Q: Which surface of the target, an ArsR family DNA-binding transcriptional regulator from Actinomycetes, does this nanobody cover?

Target: MHVFEVLGDPVRRRILELLADGEQTSGDLTAVIRGEFGISQPAVSQHLRVLRENGFARVHPEGARRLYAVDEQGLREVDEWLEGFRRHAKWQPRTP

Starting nanobody: QVQLQESGGGLVQPGSSLRLSCAASGFLFKMYTMAWVRQAPGKGPEWVSSISARGRRKWYATSVKGRFSISRDNPSKTLYLQMNSLRPEDSAVYYCARMSSFSYPWVFDYRGQGTQVTVSS

Here is the predicted structure of the unmutated complex.
Amino acid sequence: MHVFEVLGDPVRRRILELLADGEQTSGDLTAVIRGEFGISQPAVSQHLRVLRENGFARVHPEGARRLYAVDEQGLREVDEWLEGFRRHAKWQPRTP
Amino acid sequence: QVQLQESGGGLVQPGSSLRLSCAASGFLFKMYTMAWVRQAPGKGPEWVSSISARGRRKWYATSVKGRFSISRDNPSKTLYLQMNSLRPEDSAVYYCARMSSFSYPWVFDYRGQGTQVTVSS
């Protein structure tokens, strides 16, 4: 799936926002997303799968829990796409 | 139901310190970016400070940077604002707020009743 198709979905963007400050359990992510979007648990699980399969999220076990984190591979693809527009201006960072 | 309750305001002299607290309930506090917003009489609301879900990132309005410090304690579901070197222009009702998105512009979906801070000479 193309990187912008993955990020085009508001549910998937919100999941990544919830992971921006560190790892979260699949249970906590699911509870928040179901509450905010009113979608089913299987629908949340499908969004998590899409994020994993396309290099935006990774999961690992911690005891009985599954911890999700941002996978920087997908974000790096976005950064590289953006850098294509900024190649000759890279030495001029955006100032406040 | 989402509830936010601020406390710790009062009447103080310029140069004094105050510590505001906000007790949160009815939602997974540890999952949300939280903020302080203030409103002086006759003025619109002004964003003061925000803190990310785990507290790894903190943001401050230019007018308070270096004087105010935001913090949180996720186990106790409590948000704090340490206000030092208070000035008369800091006088306002201070609200604890939950962010619905961390993207600019800042969008807050819930806030408390507020706590009054008055700094007078």
């Amino acid at each position: 799936m193309h990187v912008f198709e993955v990020l085009g979905d508001p549910v998937r963007r919100r999941i990544l926002e919830l992971l921006a400050d560190g790892e979260q359990t699949s249970g906590d992510l699911t509870a928040v997303i179901r509450g905010e979007f009113g979608i089913s648990q299987p629908a949340v699980s499908q969004h998590l799968r899409v994020l994993r399969e396309n290099g935006f999220a990774r999961v690992h076990p911690e005891g009985a829990r599954r911890l999700y984190a941002v996978d920087e591979q997908g974000l790096r693809e976005v950064d590289e796409w953006l850098e294509g527009f900024r190649r000759h201006a890279k030495w001029q960072p955006r100032t406040p | 139901q989402v509830q936010l309750q601020e406390s710790g305001g009062g009447l103080v002299q310029p140069g004094s310190s105050l510590r505001l607290s906000c007790a949160a309930s009815g939602f997974l506090f540890k999952m949300y970016t939280m903020a302080w917003v203030r409103q002086a009489p006759g003025k619109g609301p002004e964003w003061v400070s925000s803190i990310s879900a785990r507290g790894r990132r903190k943001w401050y309005a230019t007018s308070v940077k270096g004087r105010f410090s935001i913090s949180r304690d996720n186990p106790s579901k409590t948000l704090y604002l340490q206000m030092n070197s208070l000035r008369p222009e800091d006088s306002a009702v201070y609200y604890c707020a939950r962010m619905s998105s961390f993207s600019y512009p800042w969008v807050f979906d819930y806030r408390g009743q507020g706590t009054q801070v008055t700094v007078s000479s």

A: It covers a largely helical patch rich in acidic side chains. With sequential numbering along each chain, rather than an antibody scheme, CDR1 lies against target Gln24, Asp28, Leu29, Val32 and Glu36. CDR2 holds the target loop from Asp21 to Glu23, and CDR3 reaches target Glu17. All structures and effects on binding here are computed, not measured. Each design mutates the best binder so far, called the parent.

Q: Ser103 in CDR3 has no lasting contact with the target. Does the nanobody bind better with Ser103Arg?

A: No, predicted binding is about the same, so the parent stays. Arginine finds no steady partner either, which probably explains why its charge adds nothing.

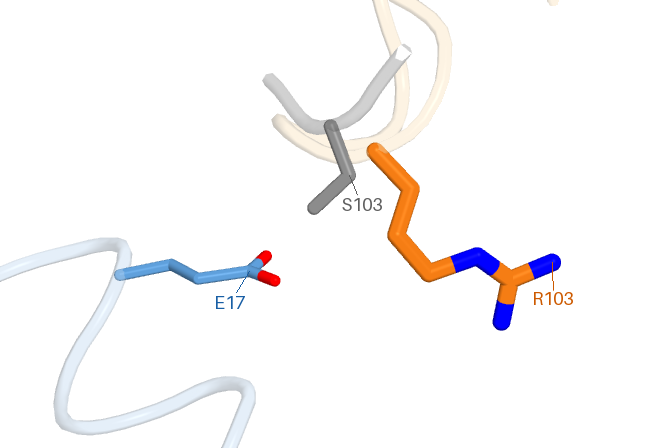
Ser103Arg is shown near target Glu17, with the old side chain gray, the new one orange and the target residue blue. Dashes in these pictures mark polar contacts in a single prediction; the discussion ignores those that don't recur across predictions.

Q: Arg54 in CDR2 rests against target Asp21 and Gly22, hydrogen bonding to Asp21 through its own backbone and to the backbone of Glu23. How would you characterise the impact of Arg54Lys on the bound state?

A: The modelled bound state is greatly stabilised, and this becomes the parent. Lysine keeps the charge and the same contacts, so these do not explain the gain.

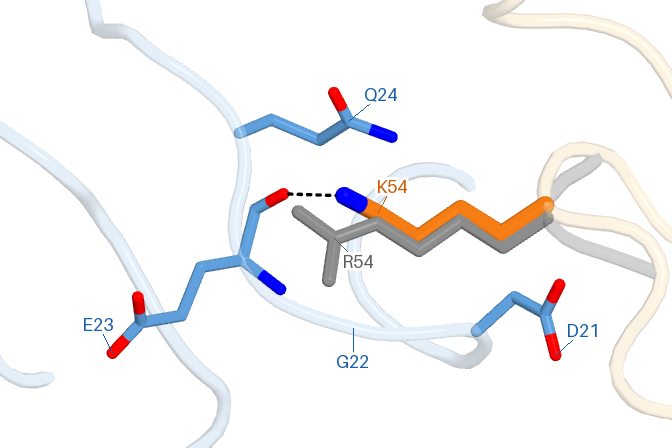
Arg54Lys is shown beside target Asp21 through Gln24.

Q: In CDR3, Ser100 grazes target Arg14 and Tyr104 has no steady contact. Does Ser100Pro/Tyr104Phe represent an improvement in binding?

A: No, a predicted regression, and both are dropped. The Pro100 backbone hydrogen bonds to target Arg14, while Phe104 stays unengaged. Neither observation accounts for the decline.

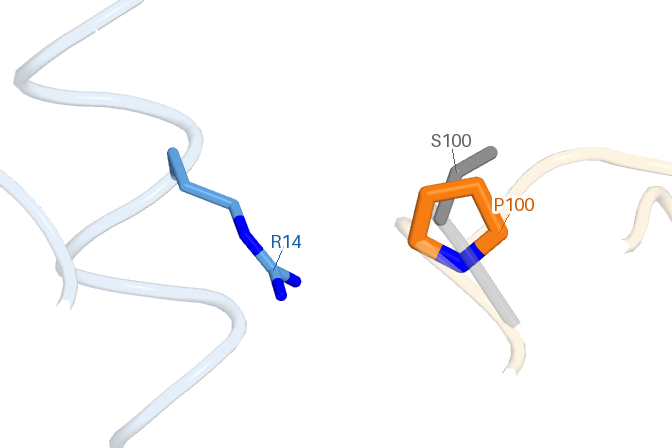
Ser100Pro is shown with target Arg14.

Q: Would you expect Ser100Tyr alone, at that light contact with target Arg14, to help engagement?

A: No, it should hinder engagement, so serine stays. Tyr100 also forms a backbone hydrogen bond to target Arg14. That bond needs no particular side chain, and the ring may be awkward to accommodate.

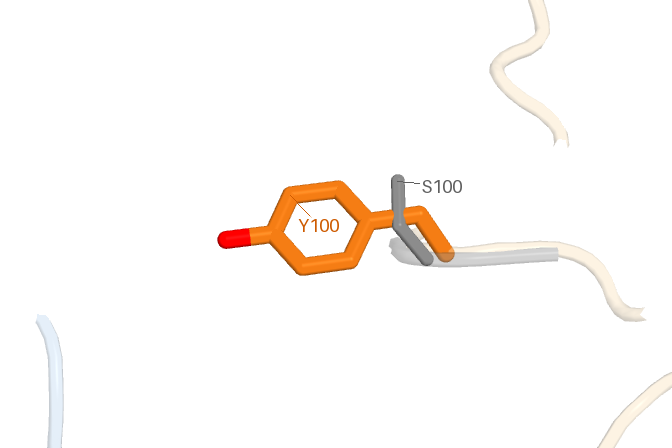
Ser100Tyr is shown in close-up.

Q: In CDR1, Lys30 forms a salt bridge with target Asp28, and Met31 nestles among target Gln24, Asp28, Leu29 and Val32. Ser101 in CDR3 brushes target Arg14 and Glu17. Is binding better with Lys30Arg/Met31Leu/Ser101Leu?

A: No, it is predicted to be far worse, and the parent stays. No reliable pose emerges. Branched leucine may fit poorly where flexible methionine lies, but any of the three mutations could be responsible.

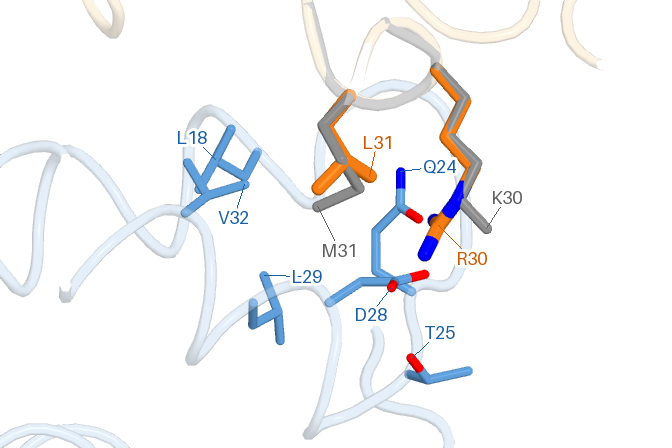
Met31Leu and Lys30Arg are overlaid on the parent's pose near target Gln24, Asp28, Leu29 and Val32.

Q: Tyr32 in CDR1 touches target Val32 and hydrogen bonds to Glu36. Arg56 in CDR2 lies against target Asp21 and bonds to its backbone. What does Tyr32Met/Arg56Leu do to the bound state?

A: It is strongly destabilised in the prediction, so neither is kept. The nanobody's placement becomes uncertain. Both mutations remove side-chain hydrogen bond donors facing an acidic surface, a plausible cost that cannot be divided between them.

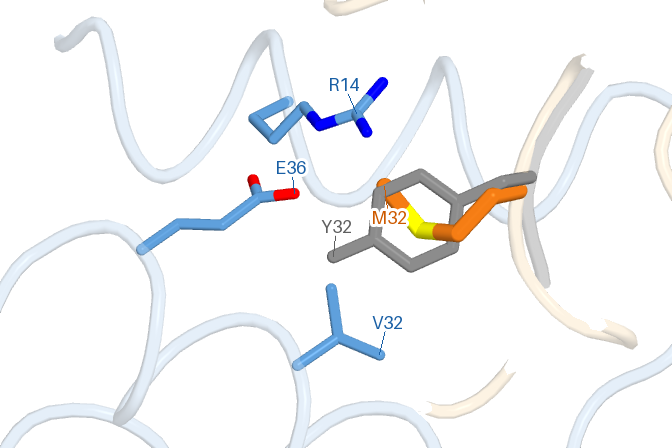
Tyr32Met is shown with target Arg14, Val32 and Glu36.

Q: Phe102 in CDR3 leans on target Glu17 and Ala20. Is Phe102Ile an improvement?

A: No, a large computed regression, and the parent is unchanged. Ile102 still meets target Glu17 but loses Ala20. With the loop as it stands, the smaller side chain may be unable to span both.

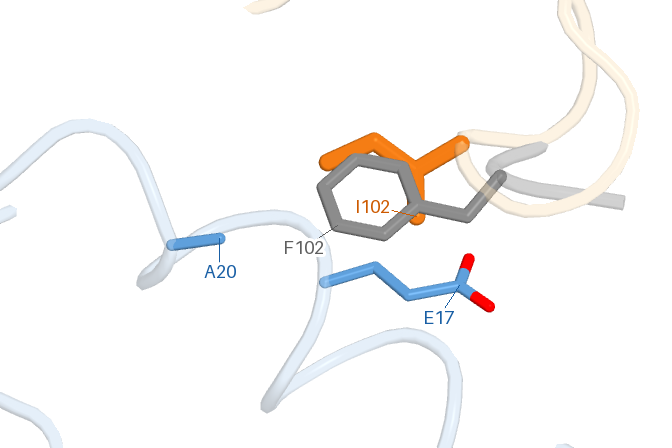
Phe102Ile is shown with target Glu17 and Ala20.

Q: Lys54 holds target Asp21 through Glu23, while Ser101 only skims target Arg14 and Glu17. Should Lys54Arg/Ser101Leu help engagement?

A: No, it is expected to hinder it severely, and is set aside. There is no dependable pose to inspect. Returning to arginine undoes an earlier gain, so the share due to Leu101 is unclear.

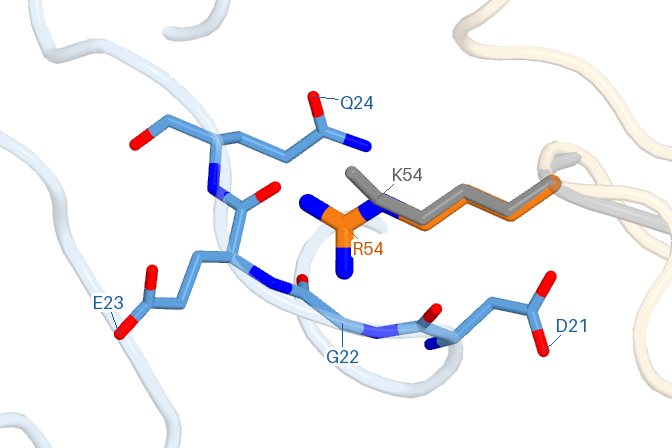
Lys54Arg is overlaid on the parent's pose beside target Asp21 through Gln24.

Q: Ser52 and Arg56 in CDR2 both touch and hydrogen bond to target Asp21, and Ser100 just reaches target Arg14. Does the nanobody bind better with Ser52Thr/Arg56Glu/Ser100Tyr?

A: No, far worse by prediction, and none carries forward. The complex has no trustworthy arrangement. Glu56 may repel target Asp21, although Tyr100 is already unfavourable alone and the effect of Thr52 is unresolved.

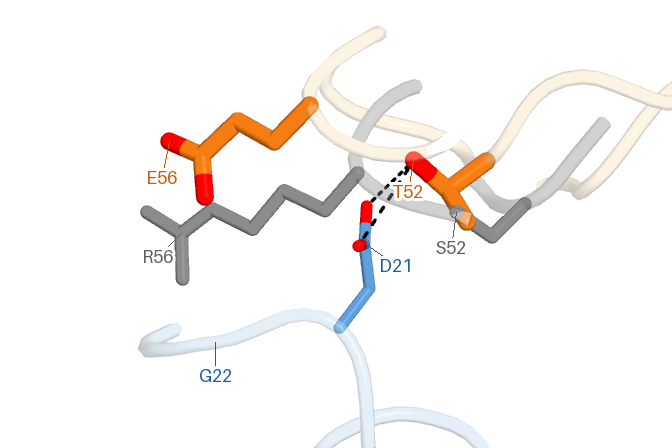
Arg56Glu and Ser52Thr are shown with target Asp21 and Gly22.

Q: Ser100 has only that glancing contact with target Arg14, and Ser103 has no regular partner. How does Ser100Pro/Ser103Phe affect the bound state?

A: The computed bound state is stabilised, giving a new parent. The Pro100 backbone bonds to target Arg14, and Phe103 settles against target Ala20. Elsewhere, binder Leu28, Ala53 and Lys54 gain contacts with target Asp28, Asp21 and Glu23 respectively, while Phe102 leaves target Glu17. Covering alanine's methyl group with a ring may help, but Phe103 is not tested alone.

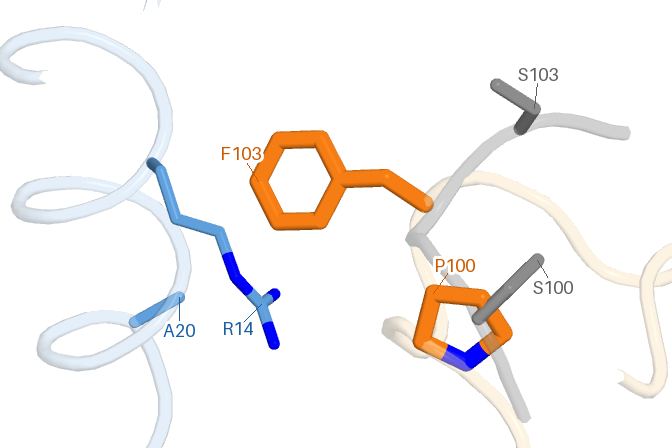
Ser103Phe and Ser100Pro are shown near target Arg14 and Ala20, with the earlier binder overlaid on this design's pose.

Q: Phe102 now touches only target Ala20. Does Phe102Ile improve binding in this parent?

A: No, the prediction is a regression, so it is not adopted. Ile102 makes no steady contact. Binder Ser101 gains a hydrogen bond to target Glu17, but Tyr104 loses the bond and packing it has there in the parent, suggesting that the loop rearranges.

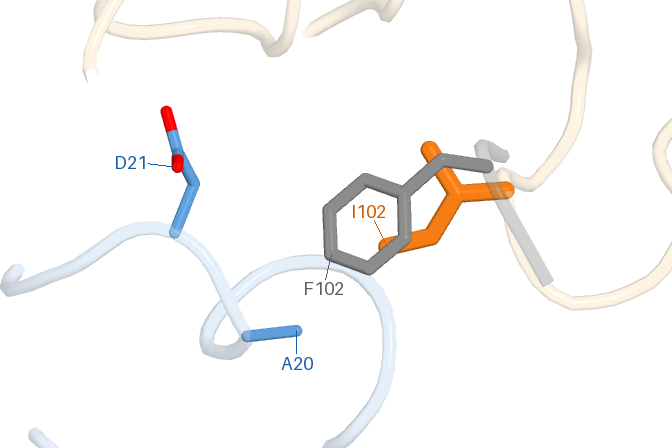
Phe102Ile is shown with target Ala20 and Asp21.

Q: Lys54 lies along target Asp21 through Glu23, and Tyr104 touches and hydrogen bonds to target Glu17. Would you expect Lys54His/Tyr104Asn to help?

A: No, it should greatly hinder engagement, and the parent stands. His54 keeps the hydrogen bonds and adds one to target Gln24, but loses packing against Glu23. Asn104 has no stable contact. Lost packing and histidine's weaker tendency to carry charge may outweigh the added bond.

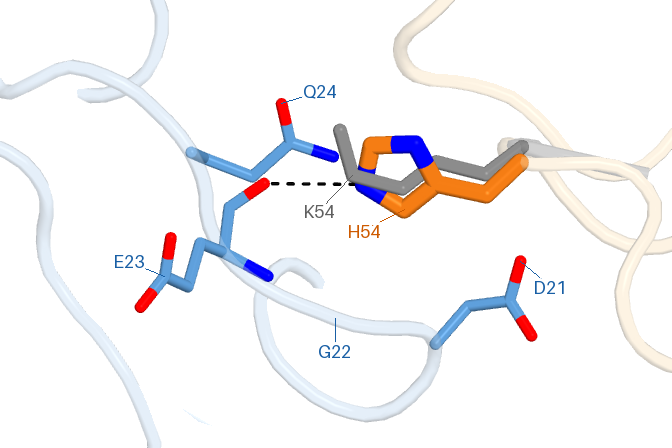
Lys54His is shown beside target Asp21 through Gln24.

Q: Leu28 in CDR1 covers target Asp28 and Val32. Met31 touches both, plus target Leu18, Gln24 and Leu29. Is binding better with Leu28Ile/Met31Leu?

A: No, modelled binding is worse, and both are discarded. Ile28 keeps its contacts, whereas Leu31 loses target Leu18 and Leu29. That suggests methionine's reach matters, though the pair does not isolate it.

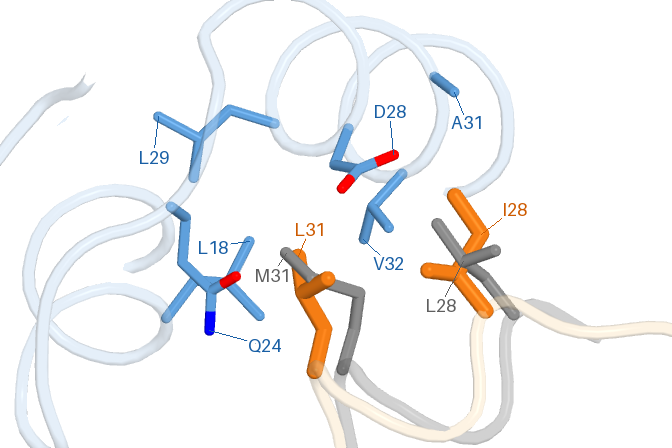
Met31Leu and Leu28Ile are shown with target Leu18, Gln24, Asp28, Leu29 and Val32.

Q: With Leu28 on target Asp28 and Val32, and Lys54 on the target's Asp21 loop, what is the impact of Leu28Trp/Lys54Asn?

A: The predicted bound state is greatly destabilised, so the parent remains. No convincing pose is found. Tryptophan may crowd the helix, and asparagine lacks lysine's length and charge, but either explanation is tentative.

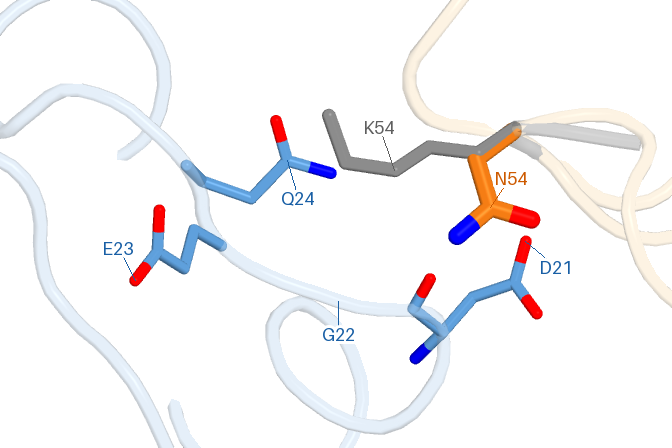
Lys54Asn is overlaid on the parent's pose near target Asp21 through Gln24.

Q: Arg57 in CDR2 forms a salt bridge with target Asp21 and a hydrogen bond to the Ala20 backbone. Does Arg57Tyr represent an improvement?

A: No, predicted binding is neither better nor worse, and arginine stays. Tyr57 rests on target Asp21 without either bond, and Lys54 loses its packing against target Glu23. The ring's contact may compensate, or those bonds may contribute little.

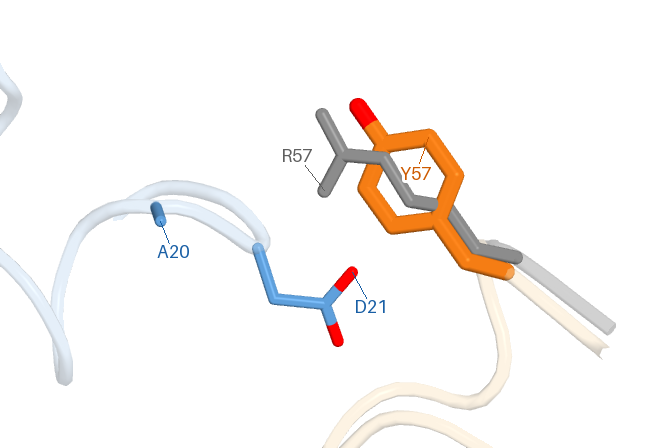
Arg57Tyr is shown with target Ala20 and Asp21.

Q: In CDR3, Met99 has no steady contact, the Pro100 backbone bonds to target Arg14, and Phe102 touches target Ala20. Would Met99Val/Pro100Ser/Phe102Ile help engagement?

A: Yes, it is expected to help, and it becomes the parent. Val99 has no steady contact either, Ser100 keeps the backbone bond, and Ile102 meets target Ala20 and Asp21. Binder Ser101 replaces Tyr104 as the hydrogen bond partner of target Glu17. Since Phe102Ile alone is unfavourable, the accompanying mutations may reshape the loop to suit it.

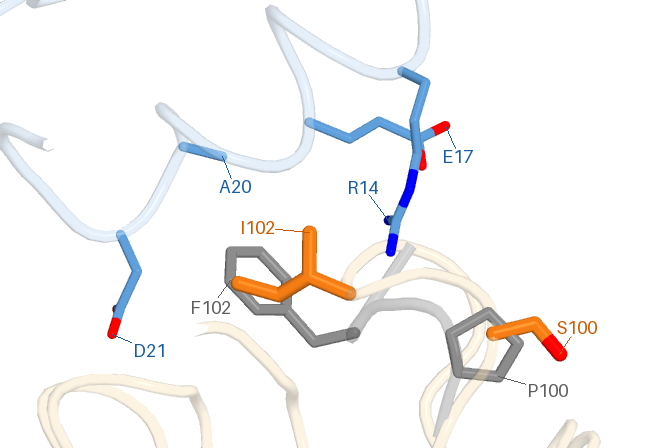
Phe102Ile and Pro100Ser are shown with target Arg14, Glu17, Ala20 and Asp21.

Q: Which design ranks highest overall?

A: That last one, which is predicted to bind far better than the start and has a confidently modelled interface. It carries Arg54Lys/Met99Val/Phe102Ile/Ser103Phe.

Final nanobody: QVQLQESGGGLVQPGSSLRLSCAASGFLFKMYTMAWVRQAPGKGPEWVSSISAKGRRKWYATSVKGRFSISRDNPSKTLYLQMNSLRPEDSAVYYCARVSSIFYPWVFDYRGQGTQVTVSS

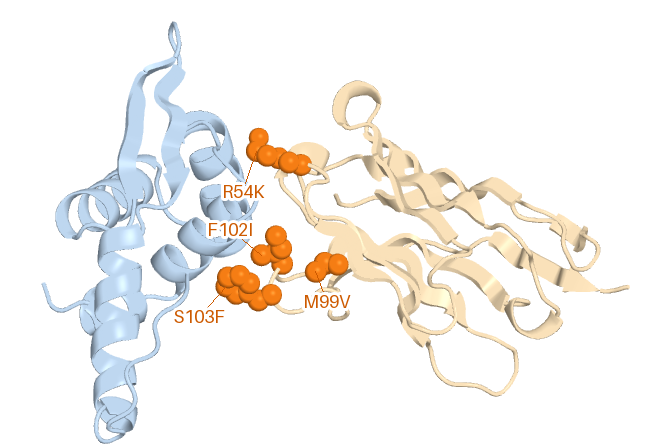
The final complex shows the target in pale blue and the binder in pale orange, with side chains that differ from the start as orange spheres.

Q: What does this target want from a binder?

A: In CDR1, the predictions favor hydrophobic Leu28 and long, flexible Met31 around target Val32, with Lys30 pairing with target Asp28 and Tyr32 bonding to target Glu36. In CDR2, they favor hydrogen bond donors and positive charge around target Asp21, supplied by Ser52, Arg56 and especially Lys54, the only mutation that helps on its own. Binder position 57 also tolerates tyrosine.

In CDR3, they favor small, polar Ser100 and Ser101 facing target Arg14 and Glu17, with hydrophobic Ile102 and Phe103 covering target Ala20, Asp21 and Glu17. They argue against tyrosine at binder position 100 and against introducing Ile102 alone. With less certainty, because those mutations come in groups, they also discourage leucine at binder positions 31 and 101, and removing donors or adding negative charge opposite this acidic surface.